# Substitutions in a minibinder against RPABC1

Target sequence: MASDGDNKRLFRVRRTVLQMLGDRGYSVKDEEIKMKLGNATNGIFVLQKALTGPARTEVAQSKKYHLEVFQEGELLVNITEHHLVPKHELLSDEEKKELLQKYTAHETQLPRIQLTDPVARYYGMKRGQVVKITRQSEVAGEYVTYRYVM

Starting binder, 64 residues: DDDDEKYKIERASFLFLGDNGVVYVVLEARLEPDGKVKEKEIDKKIKKLLKKAIKIMDKSNEKN

The target is RPABC1 of flowering plants, a subunit shared by RNA polymerases I, II and III. The binder's first strand pairs with the target strand around Ile44 and Val46, while its helix lies across target Phe45, Val59 and Tyr65. All structures and binding effects here are computed, not measured, and may be mistaken.

Each mutant is built on and compared with the reference, the best design so far.

## N20D

Does N20D make this a weaker binder?

Result: No, it is predicted to be stronger, and becomes the reference. Binder loop residue Asn20 touches target Leu37 and shares a backbone hydrogen bond with it; Asp20 has no lasting contact. The binder shifts, however, and its Asp19 and Gly21 gain hydrogen bonds to target Thr41 and Ser27, respectively. The benefit may be indirect.

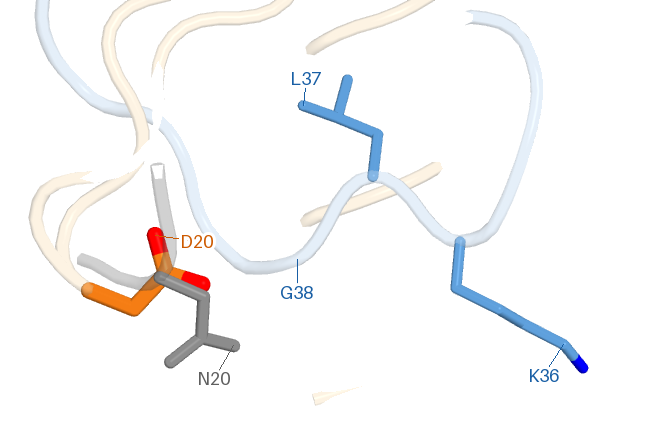
N20D near target Lys36, Leu37 and Gly38, with the old side chain gray, the new one orange and target residues blue. The close-ups each come from a single predicted structure, whose polar contacts are dashed; the discussion ignores those that don't recur across predictions.

## G18A

Does G18A help or harm binding?

Result: It harms predicted binding greatly. Gly18, in the same loop, only grazes target Tyr26, Asn39 and Ala40, yet the mutant cannot be placed reliably. The turn may rely on glycine's flexibility.

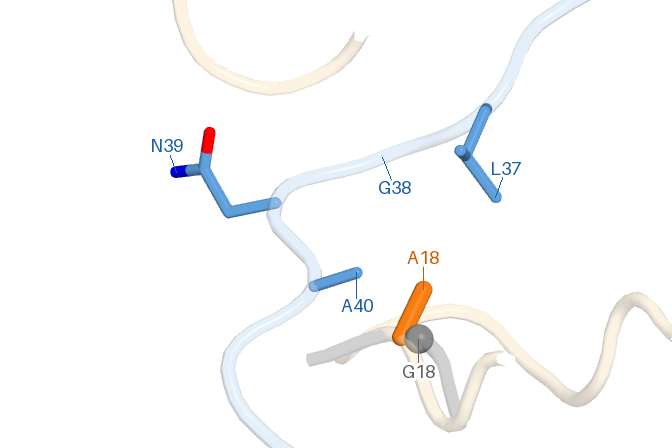
G18A beside target Leu37, Gly38, Asn39 and Ala40.

## I9D + S13D

With I9D + S13D, is the complex more or less stable?

Result: Far less stable, as modelled, with no dependable binding arrangement. In the reference, these first-strand residues make backbone hydrogen bonds to target Gln48 and Val46, respectively. Aspartate suits strands poorly, so either substitution could upset the pairing.

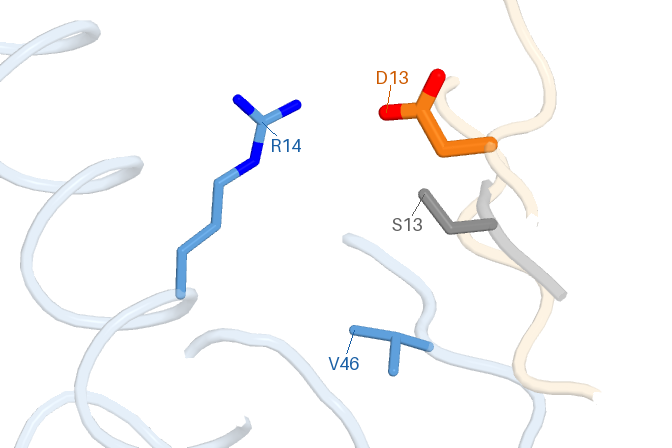
S13D near target Arg14 and Val46, with the mutant laid onto the reference's pose.

## E10L + F16M

Does binding get worse or better with E10L + F16M?

Result: Better, by prediction, and both are kept. On the first strand, Leu10 gives up Glu10's salt bridge to target Lys49 but still touches it. Met16 contacts target Ala40 where Phe16 met Leu37. Flexible methionine may fit better, though neither substitution is tested alone.

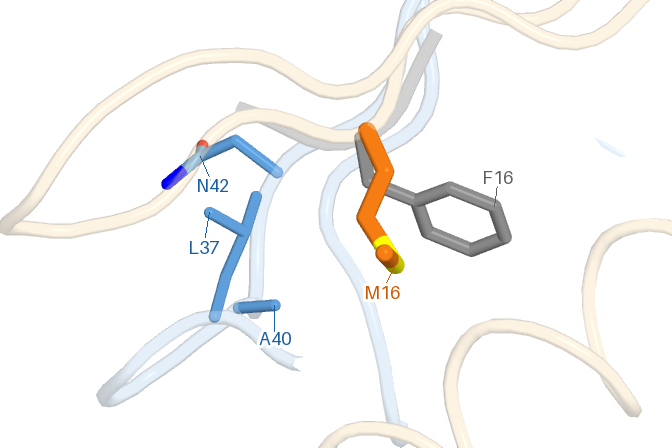
F16M near target Leu37, Ala40 and Asn42.

## L15F + L49S

Does L15F + L49S weaken binding?

Result: No, predicted binding is about equivalent, so the reference stays. Strand residue Phe15 keeps the backbone bond to target Ile44 and contact with Val17, but its side chain trades Ile44 for Val46. On the binder helix, Ser49 touches target Phe45 as Leu49 does.

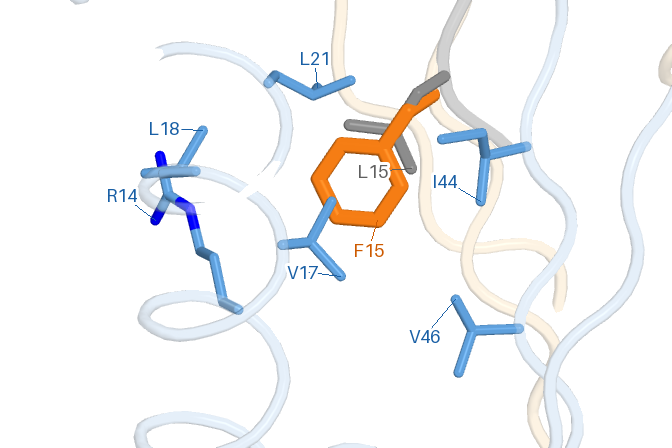
L15F among target Val17, Leu21, Ile44 and Val46.

## R11Y + N61S

Is R11Y + N61S a help or a harm?

Result: A large predicted harm. Strand residue Arg11 forms salt bridges with target Asp6 and Glu72, which neutral tyrosine cannot, although backbone bonds to Gln48 survive. On the binder helix, the shorter Ser61 loses Asn61's hydrogen bonds to target Ala40 and Tyr65. Either loss could matter.

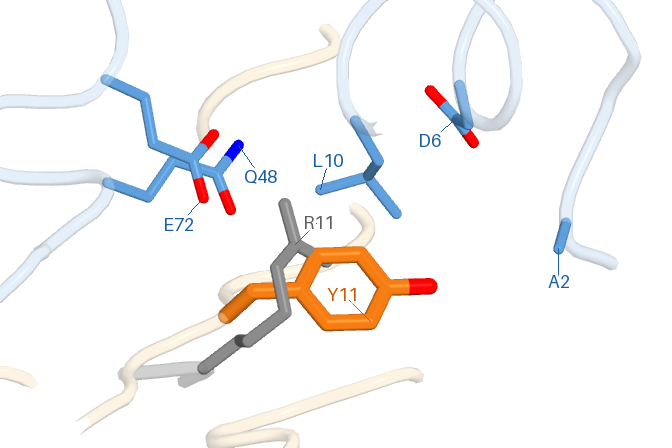
R11Y near target Asp6, Leu10, Gln48 and Glu72.

## L15V

Would L15V make the complex more or less stable?

Result: More stable in the model, giving a new reference. Val15 retains the backbone bond to target Ile44, and its side chain meets Leu21 instead of Val17 and Ile44. Binder Ser13 and Tyr24 gain contact with target Val46 and Val17, respectively. Valine's preference for strands may help.

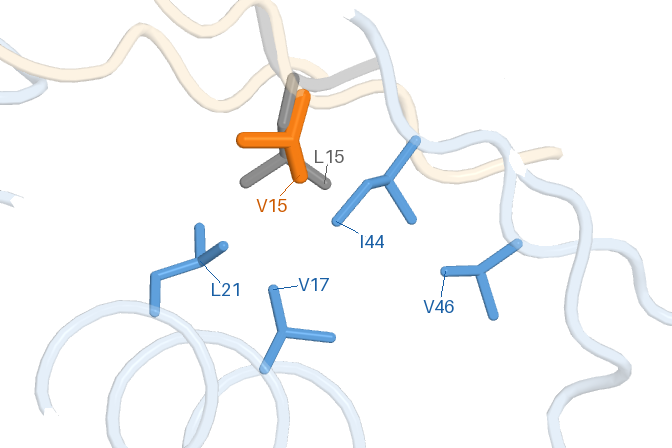
L15V among target Val17, Leu21, Ile44 and Val46.

## K47L

Is binding worse or better with K47L?

Result: Much worse, according to the prediction. Helix residue Lys47 rests against target Pro54 and Ala55; leucine keeps both and adds Glu58. Trading a positive charge for a hydrophobic group beside that glutamate may be costly, but the contacts do not settle it.

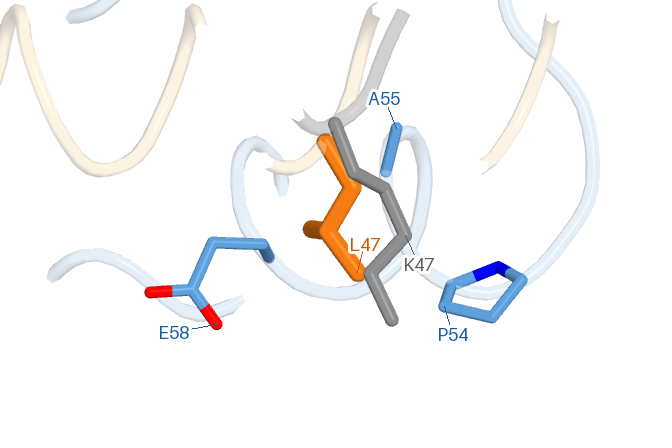
K47L beside target Pro54, Ala55 and Glu58.

## Y24E

Is the Y24E mutant a weaker binder?

Result: Yes, it is predicted to be weaker. On the binder's second strand, Tyr24 lies against target Arg14 and Val17. Glutamate forms a salt bridge with Arg14 but loses Val17, suggesting that the ring's coverage is worth more than the charge pair.

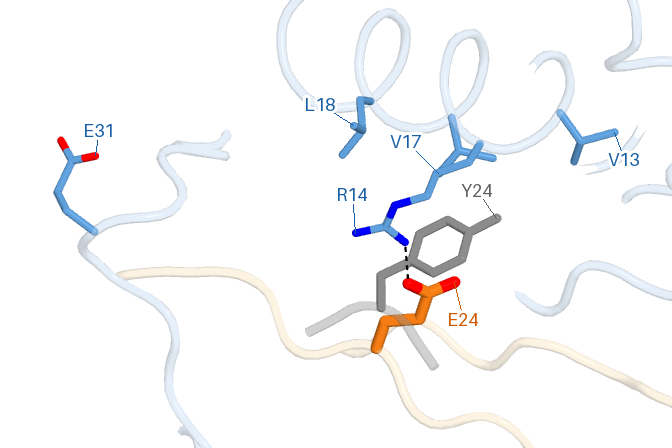
Y24E near target Arg14 and Val17.

## G21V + L50T

Does G21V + L50T help or harm?

Result: It does severe harm in the prediction, leaving the binder's placement uncertain. Loop residue Gly21 only brushes the target, while helix residue Leu50 contacts target Phe45, Glu58 and Val59. Valine may strain the turn, or the smaller, polar threonine may cover this largely hydrophobic patch poorly.

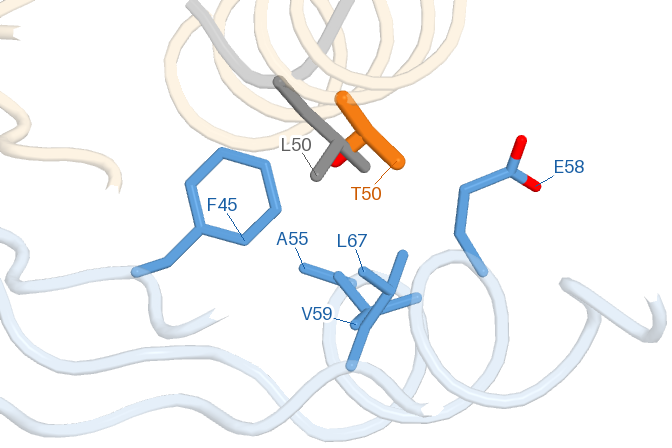
L50T near target Phe45, Glu58 and Val59.

## V22F + S60N

Does V22F + S60N leave the complex more or less stable?

Result: More stable, as computed, and both carry forward. Second-strand Phe22 keeps valine's contacts with target Leu21, Tyr26 and Val28 and also reaches Leu18. Helix residue Asn60 keeps serine's hydrogen bond to the target Leu37 backbone and now nestles against that residue. Both plausibly fill space, but their contributions cannot be separated.

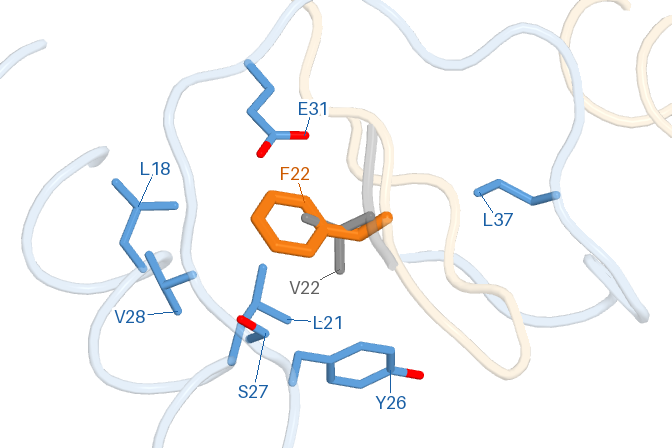
V22F among target Leu18, Leu21, Tyr26 and Val28.

## V23G + K47L

Does binding worsen or improve with V23G + K47L?

Result: It is expected to worsen. Second-strand Gly23 loses valine's contact with target Leu37 but gains backbone bonds to Ser27 and Lys29. Leu47, like lysine, touches target Pro54 and Ala55. K47L alone is already unfavorable, so glycine's effect is unclear.

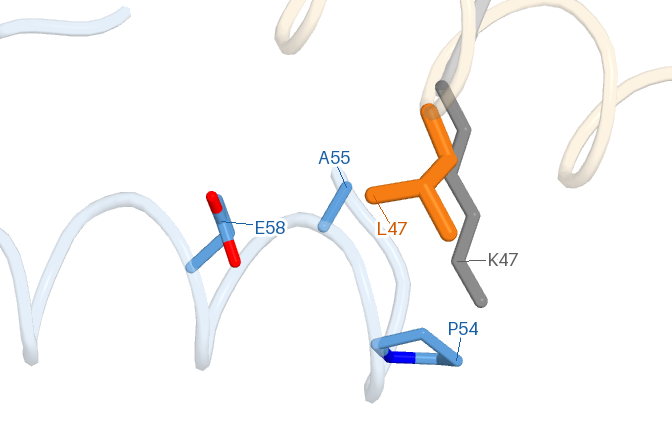
K47L beside target Pro54, Ala55 and Glu58.

## E5K + L50I

Does E5K + L50I yield a weaker binder?

Result: No, just an equivalent one by prediction, and neither is kept. Binder loop position 5 makes no lasting target contact with either charge. Ile50 loses target Glu58 but retains Phe45 and Val59, so a similar hydrophobic side chain seems to suffice.

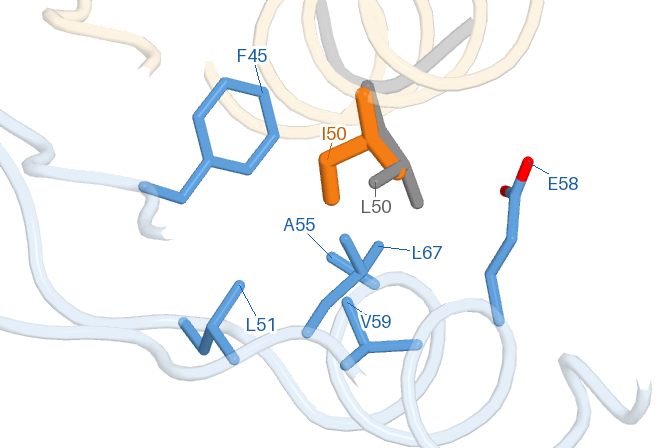
L50I near target Phe45, Glu58 and Val59.

## G18I + I46W

Is G18I + I46W helpful or harmful?

Result: Harmful to predicted binding. Ile18 touches target Gly38 but loses glycine's backbone bond to Tyr26. On the binder helix, Trp46 adds target Leu51 to isoleucine's contact with Leu47. Either could be responsible. Unlike G18A, this mutant can still be placed, so position 18 can physically hold a side chain.

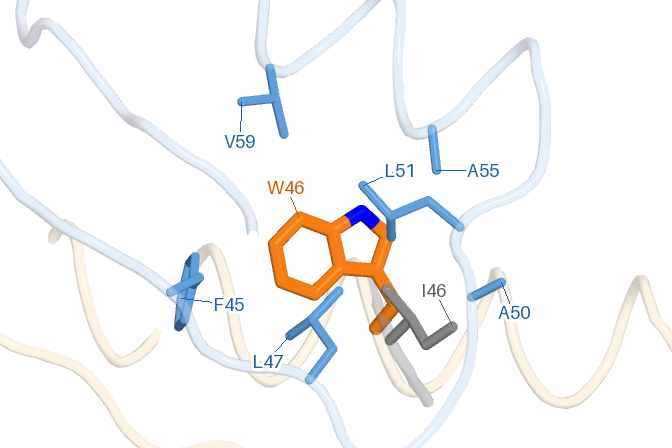
I46W near target Phe45, Leu47 and Leu51.

## A12Y

With A12Y, does the complex gain or lose stability?

Result: It loses a great deal in the model. First-strand Ala12 sits against target Phe45, whereas tyrosine loses that contact and merely skims Val46 and Leu47. The ring is probably too large for this spot.

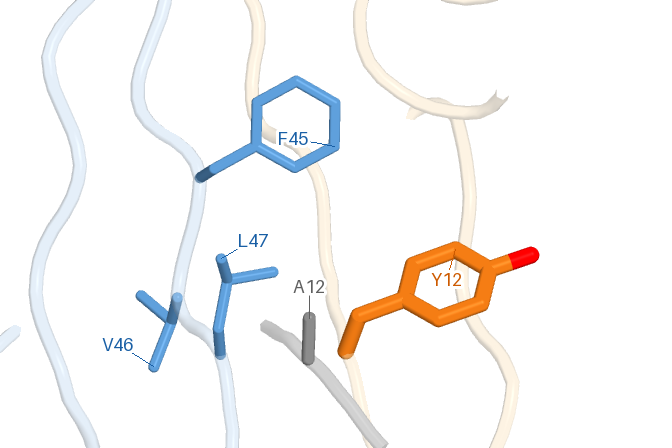
A12Y beside target Phe45, Val46 and Leu47.

## K38S + I46T

Is binding worse or better with K38S + I46T?

Result: Far worse, as predicted. Binder loop position 38 has no lasting target contact before or after. Thr46 keeps target Leu47 and adds Leu51, so these contacts do not explain the drop. A polar group may suit those leucines poorly, though K38S could contribute.

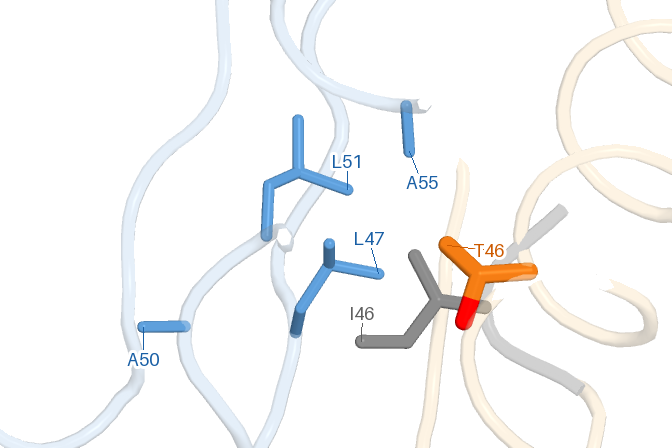
I46T near target Leu47 and Leu51.

## I46M

Does I46M weaken the binder's hold?

Result: No, the predicted hold is about the same, and the reference stands. Methionine touches target Leu47 just as isoleucine does, consistent with a place for a medium-sized hydrophobic side chain.

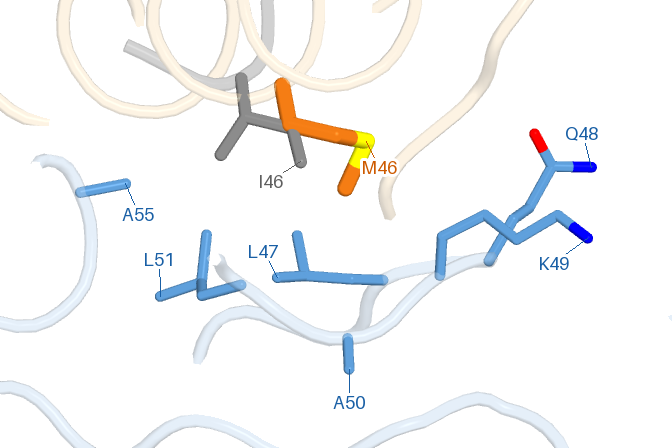
I46M near target Leu47 and Leu51.

## The final design

The best design carries E10L + L15V + F16M + N20D + V22F + S60N. It is predicted to bind far better than the start, with a confidently modelled interface.

Final sequence: DDDDEKYKILRASFVMLGDDGFVYVVLEARLEPDGKVKEKEIDKKIKKLLKKAIKIMDKNNEKN

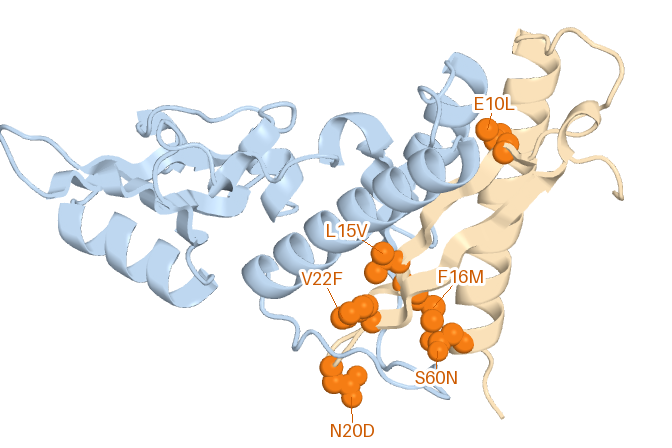
The final complex, with the target pale blue, the binder pale orange and side chains that differ from the start as orange spheres.

## What this target wants

The predictions favor a binder strand whose residues 13, 15 and 17 pair with target Val46, Ile44 and Asn42, with small Ala12 against Phe45 and valine at 15. In the binder's loop they favor Gly18 and Asp20, and on its helix Lys47 near target Glu58.

Hydrophobic coverage also appears to carry the interface: binder Tyr24 over target Val17, Phe22 by Leu18 and Leu21, isoleucine or methionine at 46 against Leu47, and leucine or isoleucine at 50 against Phe45 and Val59. Binder Arg11 and Asn61 supply salt-bridge and hydrogen-bond partners. The evidence for positions 11, 22, 50 and 61 comes only from paired substitutions, as does that for Leu10, Met16 and Asn60.

The predictions argue against a bulky residue at binder position 12, alanine at 18, glutamate at 24 and leucine at 47. Less certainly, they disfavor aspartates at 9 and 13, valine at 21 and threonine at 46 or 50.